Mutational analysis of a minibinder against a DUF4136 domain-containing protein

Target, a DUF4136 domain-containing protein from Roseobacteraceae (possibly a single domain of it): MTRLTRRIFALSSLVALAACGSQTPVSQQPVDPIGEFKLVHNIVTVNNIQRVQPSKDVPPEVWDDAVTEAIQARMGRYEGSQFYHLGVNILGYSVAVPGVPLVLAPKSVVVVDVTVWDDAKGGKINQEPKQIMVFESLSPDLFIGSGLTKTKDEQVANLAANIALQIENWLRDNEEWFAKRPETEAATQ

Starting binder, 63 residues in three helices: NDEEIELALEFYRNLFELFIKNGSNEPLEKFVEYIKKMMEDEDLPEEFKELFREFLEEVKKRQ

The predicted pose of the binder on its target:
Amino acid sequence: MTRLTRRIFALSSLVALAACGSQTPVSQQPVDPIGEFKLVHNIVTVNNIQRVQPSKDVPPEVWDDAVTEAIQARMGRYEGSQFYHLGVNILGYSVAVPGVPLVLAPKSVVVVDVTVWDDAKGGKINQEPKQIMVFESLSPDLFIGSGLTKTKDEQVANLAANIALQIENWLRDNEEWFAKRPETEAATQ
Amino acid sequence: NDEEIELALEFYRNLFELFIKNGSNEPLEKFVEYIKKMMEDEDLPEEFKELFREFLEEVKKRQ
């Protein structure tokens, strides 16, 4: 595959994955290995979180808890032989308030920075943080009527689940980062 | 209605400010692509077109 083909494919996959993943509970979704990936620590930072008005007010610890839980539920399923950590910094959010029409603006949004760390090497894998933006309206089956029919906690949980899904997709797009280490292949050098 | 328009304008303005404050790259690029697509719609209220032009000018200054 050429790099141009991969770029077009990645955009198409993002849309398809968002639609599929939103309807099936994470516990029932298939777990295809991502190399030797196994999550150890999942650290969520909310120190500089910004509320993007207009927005319902969500205490930072609610975001911390929801995103931590969603990432653990999704990424904790992976049972590879090599250990990695995730750092997630929540930059800002807007949780839809009544009266903002779907046509003019997304209902809700969250923006995060993500880093992945190799436990054995003791360092960061991605040089630049991966910035992920999740919109409620990007997944119509998940969020149909969510601003009008869901509690604030449900809106936050759904956004957190989408963040975890996008992190999973990003890690899978970079599956080579988690390839089995040469140490076990030293005899084949 | 005017209240809905004002809320939506406030949302876009504040979201753009978030991206600028945090030096966002990929989210800002996706946001720019999205608002350029919206501006192709002749039915988009002029208030949004004017705001989005301001965003695009600011993005150009930062390149």
């Amino acid at each position: 595959m050429t790099r141009l083909t991969r770029r077009i494919f990645a955009l198409s996959s993002l849309v398809a994955l968002a639609a599929c993943g939103s309807q099936t509970p994470v516990s029932q979704q298939p777990v295809d290995p991502i190399g030797e990936f196994k999550l150890v620590h999942n650290i969520v930072t909310v120190n500089n979180i910004q509320r993007v008005q207009p927005s319902k007010d969500v205490p930072p610890e609610v975001w911390d808890d929801a995103v931590t839980e969603a990432i653990q539920a999704r990424m904790g399923r992976y049972e590879g032989s090599q250990f990695y950590h995730l750092g997630v910094n929540i930059l800002g959010y807007s949780v839809a308030v009544p009266g903002v029409p779907l046509v003019l603006a997304p209902k809700s949004v969250v923006v995060v920075d993500v880093t992945v760390w190799d436990d054995a090497k003791g360092g960061k894998i991605n040089q630049e943080p991966k910035q992920i933006m999740v919109f409620e309206s990007l997944s119509p089956d998940l969020f149909i009527g969510s601003g009008l029919t869901k509690t604030k906690d449900e809106q936050v949980a759904n956004l957190a689940a989408n963040i975890a899904l996008q992190i999973e997709n990003w890690l899978r797009d970079n599956e080579e980062w988690f390839a089995k280490r040469p140490e076990t292949e030293a005899a084949t050098q | 209605n005017d209240e809905e328009i004002e809320l939506a304008l406030e949302f876009y303005r504040n979201l753009f400010e978030l991206f600028i404050k945090n030096g966002s790259n990929e989210p800002l690029e996706k946001f720019v692509e999205y608002i350029k697509k919206m501006m192709e719609d002749e039915d988009l209220p002029e208030e949004f077109k004017e705001l989005f032009r301001e965003f695009l000018e600011e993005v150009k200054k930062r390149q």

The target site combines a strand surface, including Leu91, Val109, Val111 and Lys130 to Met133, with loops around Asn48 to Pro54 and Val97 to Lys107. Binder helix 1 supplies most of the starting interface. Nothing here is measured: structures and outcomes alike are computed predictions. Each variant mutates the template, meaning the best binder so far, and is compared with it.

(1) Tyr12→Phe/Asn14→His/Met38→Phe. Tyr12 lies against target Leu104 to Pro106 and hydrogen-bonds to the Leu104 backbone, Asn14 bonds to the target Gln53 backbone, and Met38 grazes target Leu104. The variant is dropped, with far worse predicted binding. No reliable complex emerges. Phenylalanine lacks the tyrosine hydroxyl and histidine places its donors differently, so lost backbone bonds may contribute.

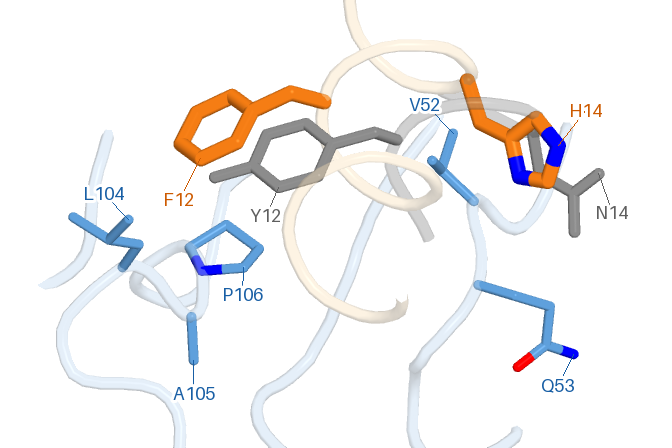
Tyr12→Phe and Asn14→His near target Gln53 and Leu104, with old side chains gray, new ones orange and target residues blue. Dashes in these pictures mark polar contacts in a single prediction; the text follows the consensus of the predictions, so the two can differ.

(2) Leu18→Asn/Pro27→Trp/Met38→Ile. Leu18 sits among target Gln50, Val52, Gly92 and Val111, while on helix 2 Pro27 meets target Gln131 and Met133, and Met38 borders target Leu104. With these mutations, the complex is predicted to be far less stable. Its geometry is uncertain, but a polar amide among valines and a bulky indole replacing proline are both plausible liabilities.

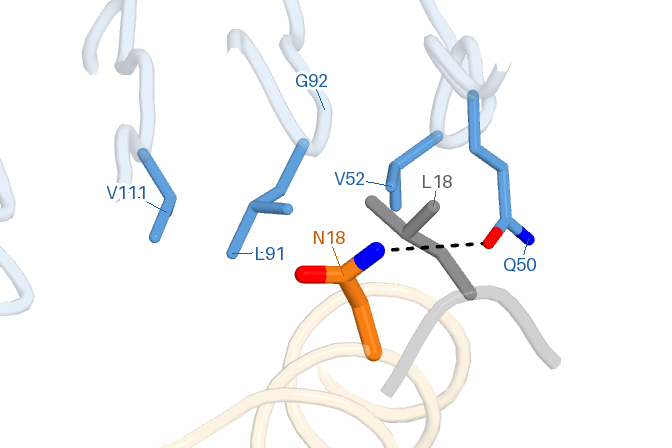
Leu18→Asn beside target Gln50, Val52, Gly92 and Val111.

(3) Glu10→Gln/Phe11→Ile/Ser24→Ala. Glu10 rests on target Gln53 and Pro54, Phe11 contacts target Pro54, Ser94, Pro106 and Val109, and loop residue Ser24 brushes target Gln131. This variant is expected to bind less tightly than the template. It cannot be placed reliably; branched isoleucine may fail to cover the surface that the ring spans.

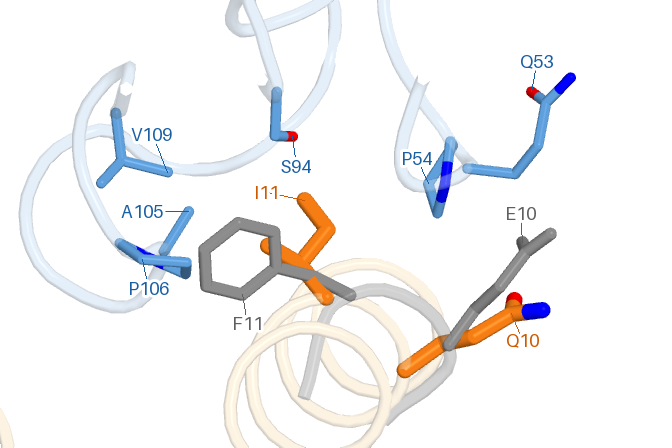
Phe11→Ile and Glu10→Gln with target Gln53, Pro54, Pro106 and Val109.

(4) Phe11→Leu/Pro27→Glu. Phe11 bridges target Pro54 and Pro106, and Pro27 adjoins target Gln131 and Met133. The prediction marks this as a worse binder. Its contacts are unresolved. Leucine preserves hydrophobicity, so aromatic shape may matter at position 11, although a new charge near target Met133 could equally be responsible.

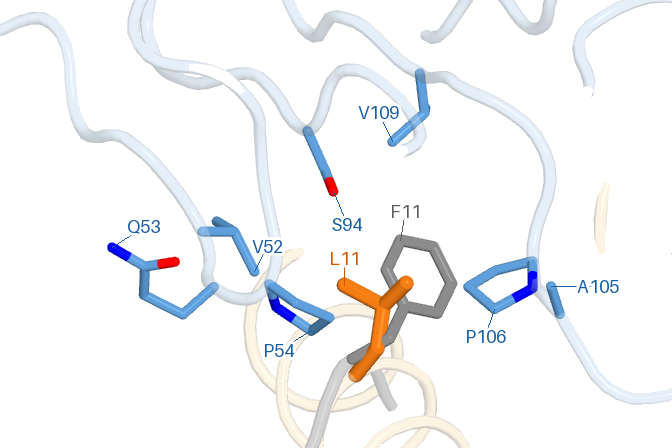
Phe11→Leu among target Pro54, Ser94, Pro106 and Val109.

(5) Glu4→Lys/Leu18→Met/Lys21→Arg. Glu4 skims target Gly99 and Pro101, Leu18 covers target Val52 and Val111, and Lys21 just reaches target Gln50. The variant is set aside, as its computed binding is worse. Without a dependable bound structure, the contacts offer no explanation.

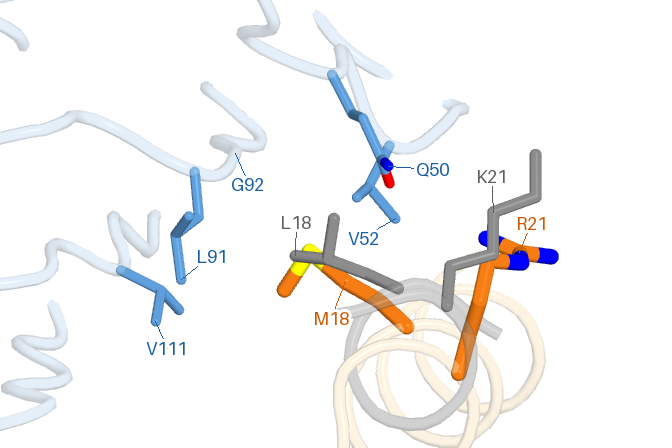
Leu18→Met and Lys21→Arg near target Gln50, Val52 and Val111.

(6) Glu4→Asp/Ser24→Asp/Glu26→Asp. Glu4 lightly contacts target Gly99 and Pro101, Ser24 borders target Gln131, and Glu26 forms a salt bridge with target Lys130. If the binder acquires these aspartates, the modelled complex becomes less stable. No clear binding mode results. The shorter acid at position 26 may reach the lysine poorly.

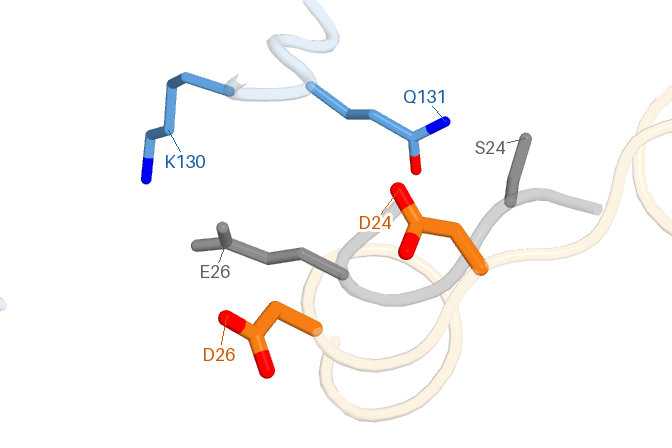
Ser24→Asp and Glu26→Asp, superimposed on the template pose, beside target Lys130 and Gln131.

(7) Asn1→Ser/Glu4→Ala/Phe19→Leu. Asn1 has no persistent partner, Glu4 grazes target Gly99 and Pro101, and Phe19 lies on target Val111 and Met133. This variant is expected to bind far more tightly than the template, and replaces it. Ser1 stays free, Ala4 settles against target Pro101, and Leu19 keeps the partners of phenylalanine. Removing a charge beside a nonpolar loop may help, as may a smaller side chain on the strands, but the effects are not separated.

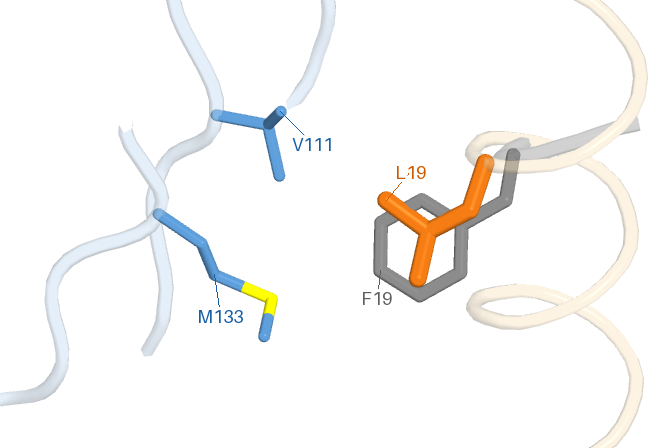
Phe19→Leu against target Val111 and Met133.

(8) Leu15→Val/Ser24→Asn. Leu15 makes glancing contact with target Val52, Val111 and Met133, as Ser24 does with target Leu91, Val111 and Gln131. The computed assessment is a much worse binder. Val15 brushes target Val52 and Val109, and Asn24 hydrogen-bonds to target Gln131. Binder Asn14 and Pro27 gain target Val52 and Ile132, respectively, while binder Leu18 loses target Gln50. These shifts do not readily explain the decline; the poor helix propensity of valine may contribute.

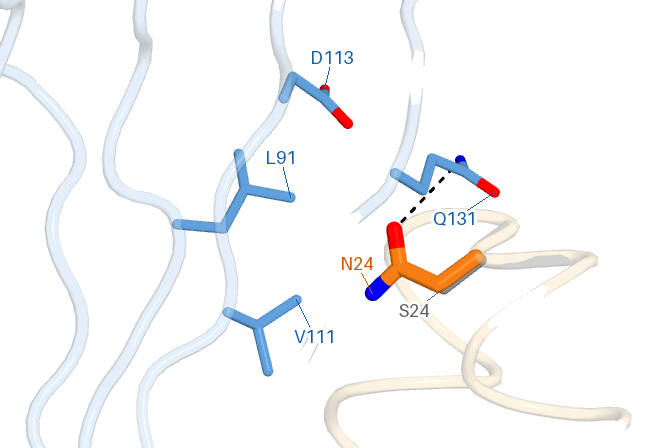
Ser24→Asn near target Leu91, Val111 and Gln131, with the template superimposed on the new pose.

(9) Ala4→Tyr/Phe11→Ser/Phe48→Leu. Ala4 touches target Pro101, Phe11 spans target Pro54 and Pro106, and Phe48 on helix 3 meets target Leu104. The variant is discarded, with much weaker predicted binding. Its placement is uncertain. Serine probably leaves the space of the Phe11 ring unfilled, though the other mutations may add to the loss.

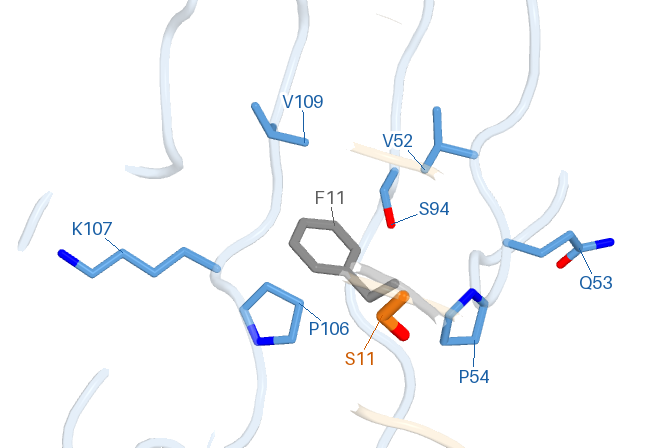
Phe11→Ser, overlaid on the template pose, among target Pro54, Ser94, Pro106 and Val109.

(10) Leu15→Lys/Leu18→Pro. Both leucines face target Val52 and Val111, Leu15 loosely and Leu18 closely. Given these mutations, the complex is predicted to be much less stable. No trustworthy arrangement is found. Proline probably distorts helix 1, and lysine would bring charge to a nonpolar surface.

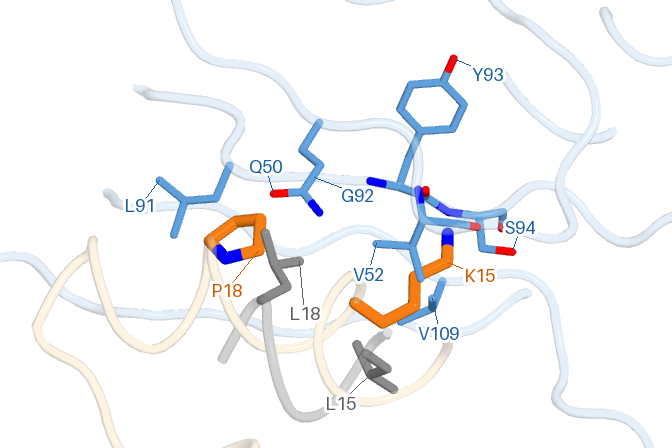
Leu18→Pro and Leu15→Lys, overlaid on the template pose, near target Val52, Gly92 and Val109.

(11) Glu10→Met/Ser24→Ala. Glu10 lies along target Gln53 and Pro54, and Ser24 skims target Leu91, Val111 and Gln131. This variant is expected to bind more tightly and becomes the template. Met10 retains the same partners, Ala24 fits against target Gln131, and binder Pro45 gains target Leu104. Nonpolar side chains may suit these packing roles better. Ala24 also occurs in variant 3, suggesting that the loss there comes from the accompanying mutations.

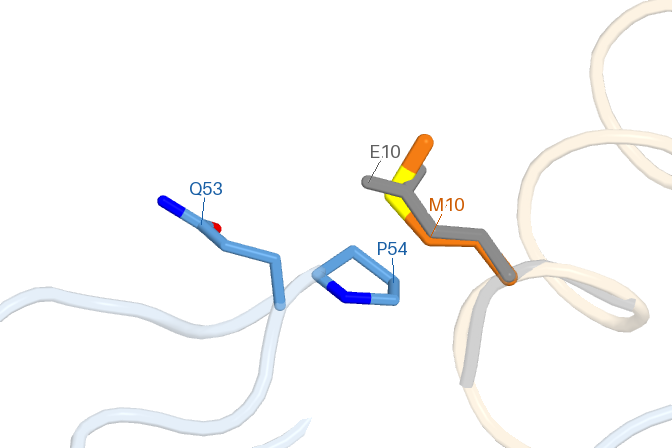
Glu10→Met alongside target Gln53 and Pro54.

(12) Leu18→Met/Asn22→Lys/Met38→Lys. Leu18 contacts target Gln50, Val52, Gly92 and Val111, Asn22 rests on target Leu91, and Met38 grazes target Val103 and Leu104. The prediction indicates a better binder, which is carried forward. Met18 and Lys22 preserve the earlier packing, while Lys22 and Lys38 hydrogen-bond to the backbones of target Asn48 and Val103, respectively. Binder Glu26 gains hydrogen bonds with target Gln131, although binder Lys21 loses its bond to target Gln50. The reach of the lysines may underlie the gain; Met18, also present in variant 5, cannot be credited alone.

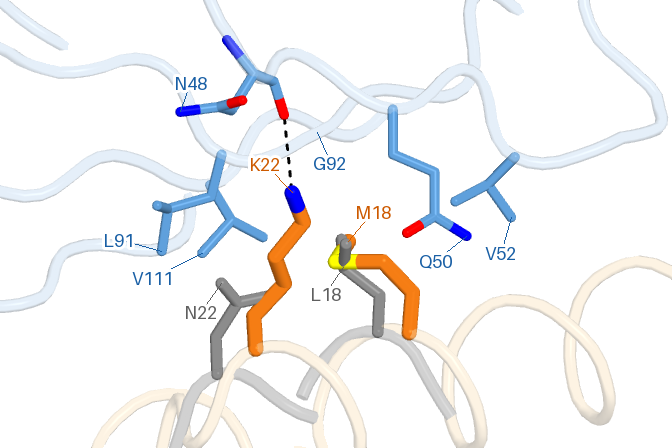
Leu18→Met and Asn22→Lys with target Asn48, Val52, Leu91 and Val111.

(13) Met10→Gln/Tyr12→Arg. Met10 contacts target Gln53 and Pro54, and Tyr12 covers target Leu104 to Pro106 while bonding to the Leu104 backbone. The variant is dropped for worse predicted binding. Gln10 keeps only target Pro54, Arg12 retains the hydrogen bond without the packing, and binder Tyr34 loses target Pro106. A donor alone seems an incomplete substitute for tyrosine, though position 10 may share the cost.

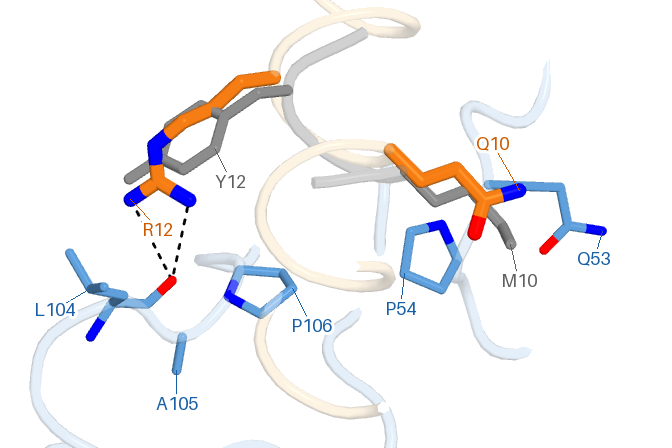
Tyr12→Arg and Met10→Gln near target Gln53, Pro54, Leu104 and Pro106.

(14) Asn14→Glu/Phe31→Gln/Pro45→Ser. Asn14 bonds to the target Gln53 backbone, Phe31 brushes target Met133, and loop residue Pro45 abuts target Leu104. Once these mutations are made, the modelled complex is far less stable. Its contacts cannot be assigned. Glutamate cannot donate a hydrogen bond as asparagine does, and losing Phe31 may weaken the binder's own core.

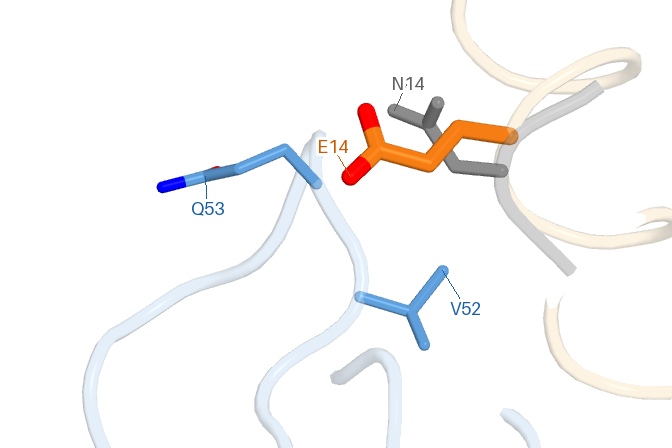
Asn14→Glu, superimposed on the template pose, beside target Val52 and Gln53.

(15) Met10→Glu/Tyr12→Asn. Met10 adjoins target Gln53 and Pro54, and Tyr12 engages target Leu104 to Pro106. This variant is expected to bind less tightly than the template. Glu10 touches only target Pro54, and Asn12 has no lasting partner. Binder Tyr34 loses target Pro106, and binder Lys38 its bond to target Val103. As in variant 13, this suggests that the Tyr12 ring helps position the target loop against helix 2.

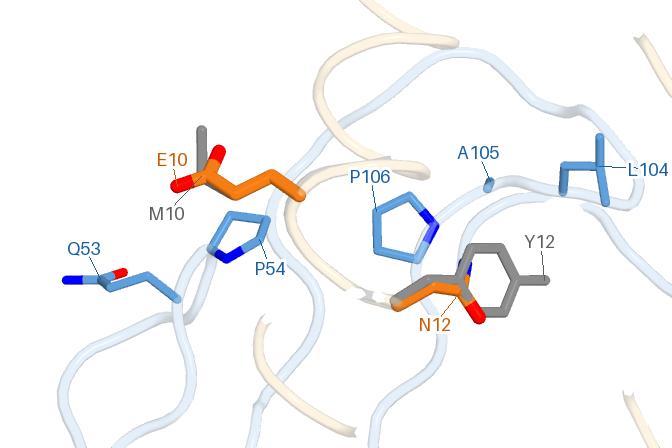
Tyr12→Asn and Met10→Glu with target Gln53, Pro54, Leu104 and Pro106.

(16) Tyr12→Gln/Leu15→Arg/Glu26→Asp. Tyr12 lies on target Leu104 to Pro106, Leu15 skims target Val52 and Val109, and Glu26 pairs with target Lys130 and bonds to target Gln131. The computed result is a far worse binder, with no well-defined placement. Loss of the ring, a bulky charge beside valines and a shortened acid could each contribute.

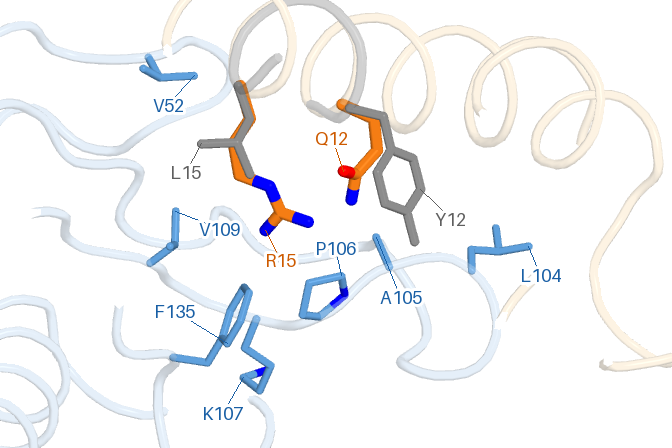
Leu15→Arg and Tyr12→Gln, overlaid on the template pose, near target Val52, Leu104, Pro106 and Val109.

The best design is variant 12, which carries Asn1→Ser/Glu4→Ala/Glu10→Met/Leu18→Met/Phe19→Leu/Asn22→Lys/Ser24→Ala/Met38→Lys. Its interface is modelled with confidence, and it is predicted to bind far better than the starting binder.

Final sequence: SDEAIELALMFYRNLFEMLIKKGANEPLEKFVEYIKKKMEDEDLPEEFKELFREFLEEVKKRQ

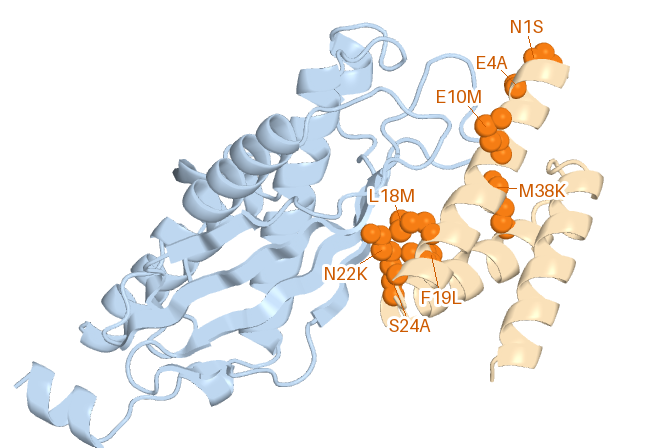
The final complex, with the target pale blue, the binder pale orange and side chains that differ from the start as orange spheres.

For this target, the predictions favor a largely nonpolar face on binder helix 1: Phe11 between target Pro54 and Pro106, Tyr12 providing both a ring and a donor at target Leu104, methionine at position 10, and aliphatic residues at 18 and 19 over target Val111. Alanine appears to suit peripheral positions 4 and 24, while binder Pro27 and Phe48 cover target Met133 and Leu104, respectively. Around this face, the favored design bonds to the target backbone through residues including Asn14, Lys22 and Lys38, and pairs Glu26 with target Lys130. The predictions disfavor variants that remove the rings at 11 or 12, put charge at 15, place asparagine or proline at 18, or shorten the acid at 26. Because every variant combines mutations, each positional preference remains an inference.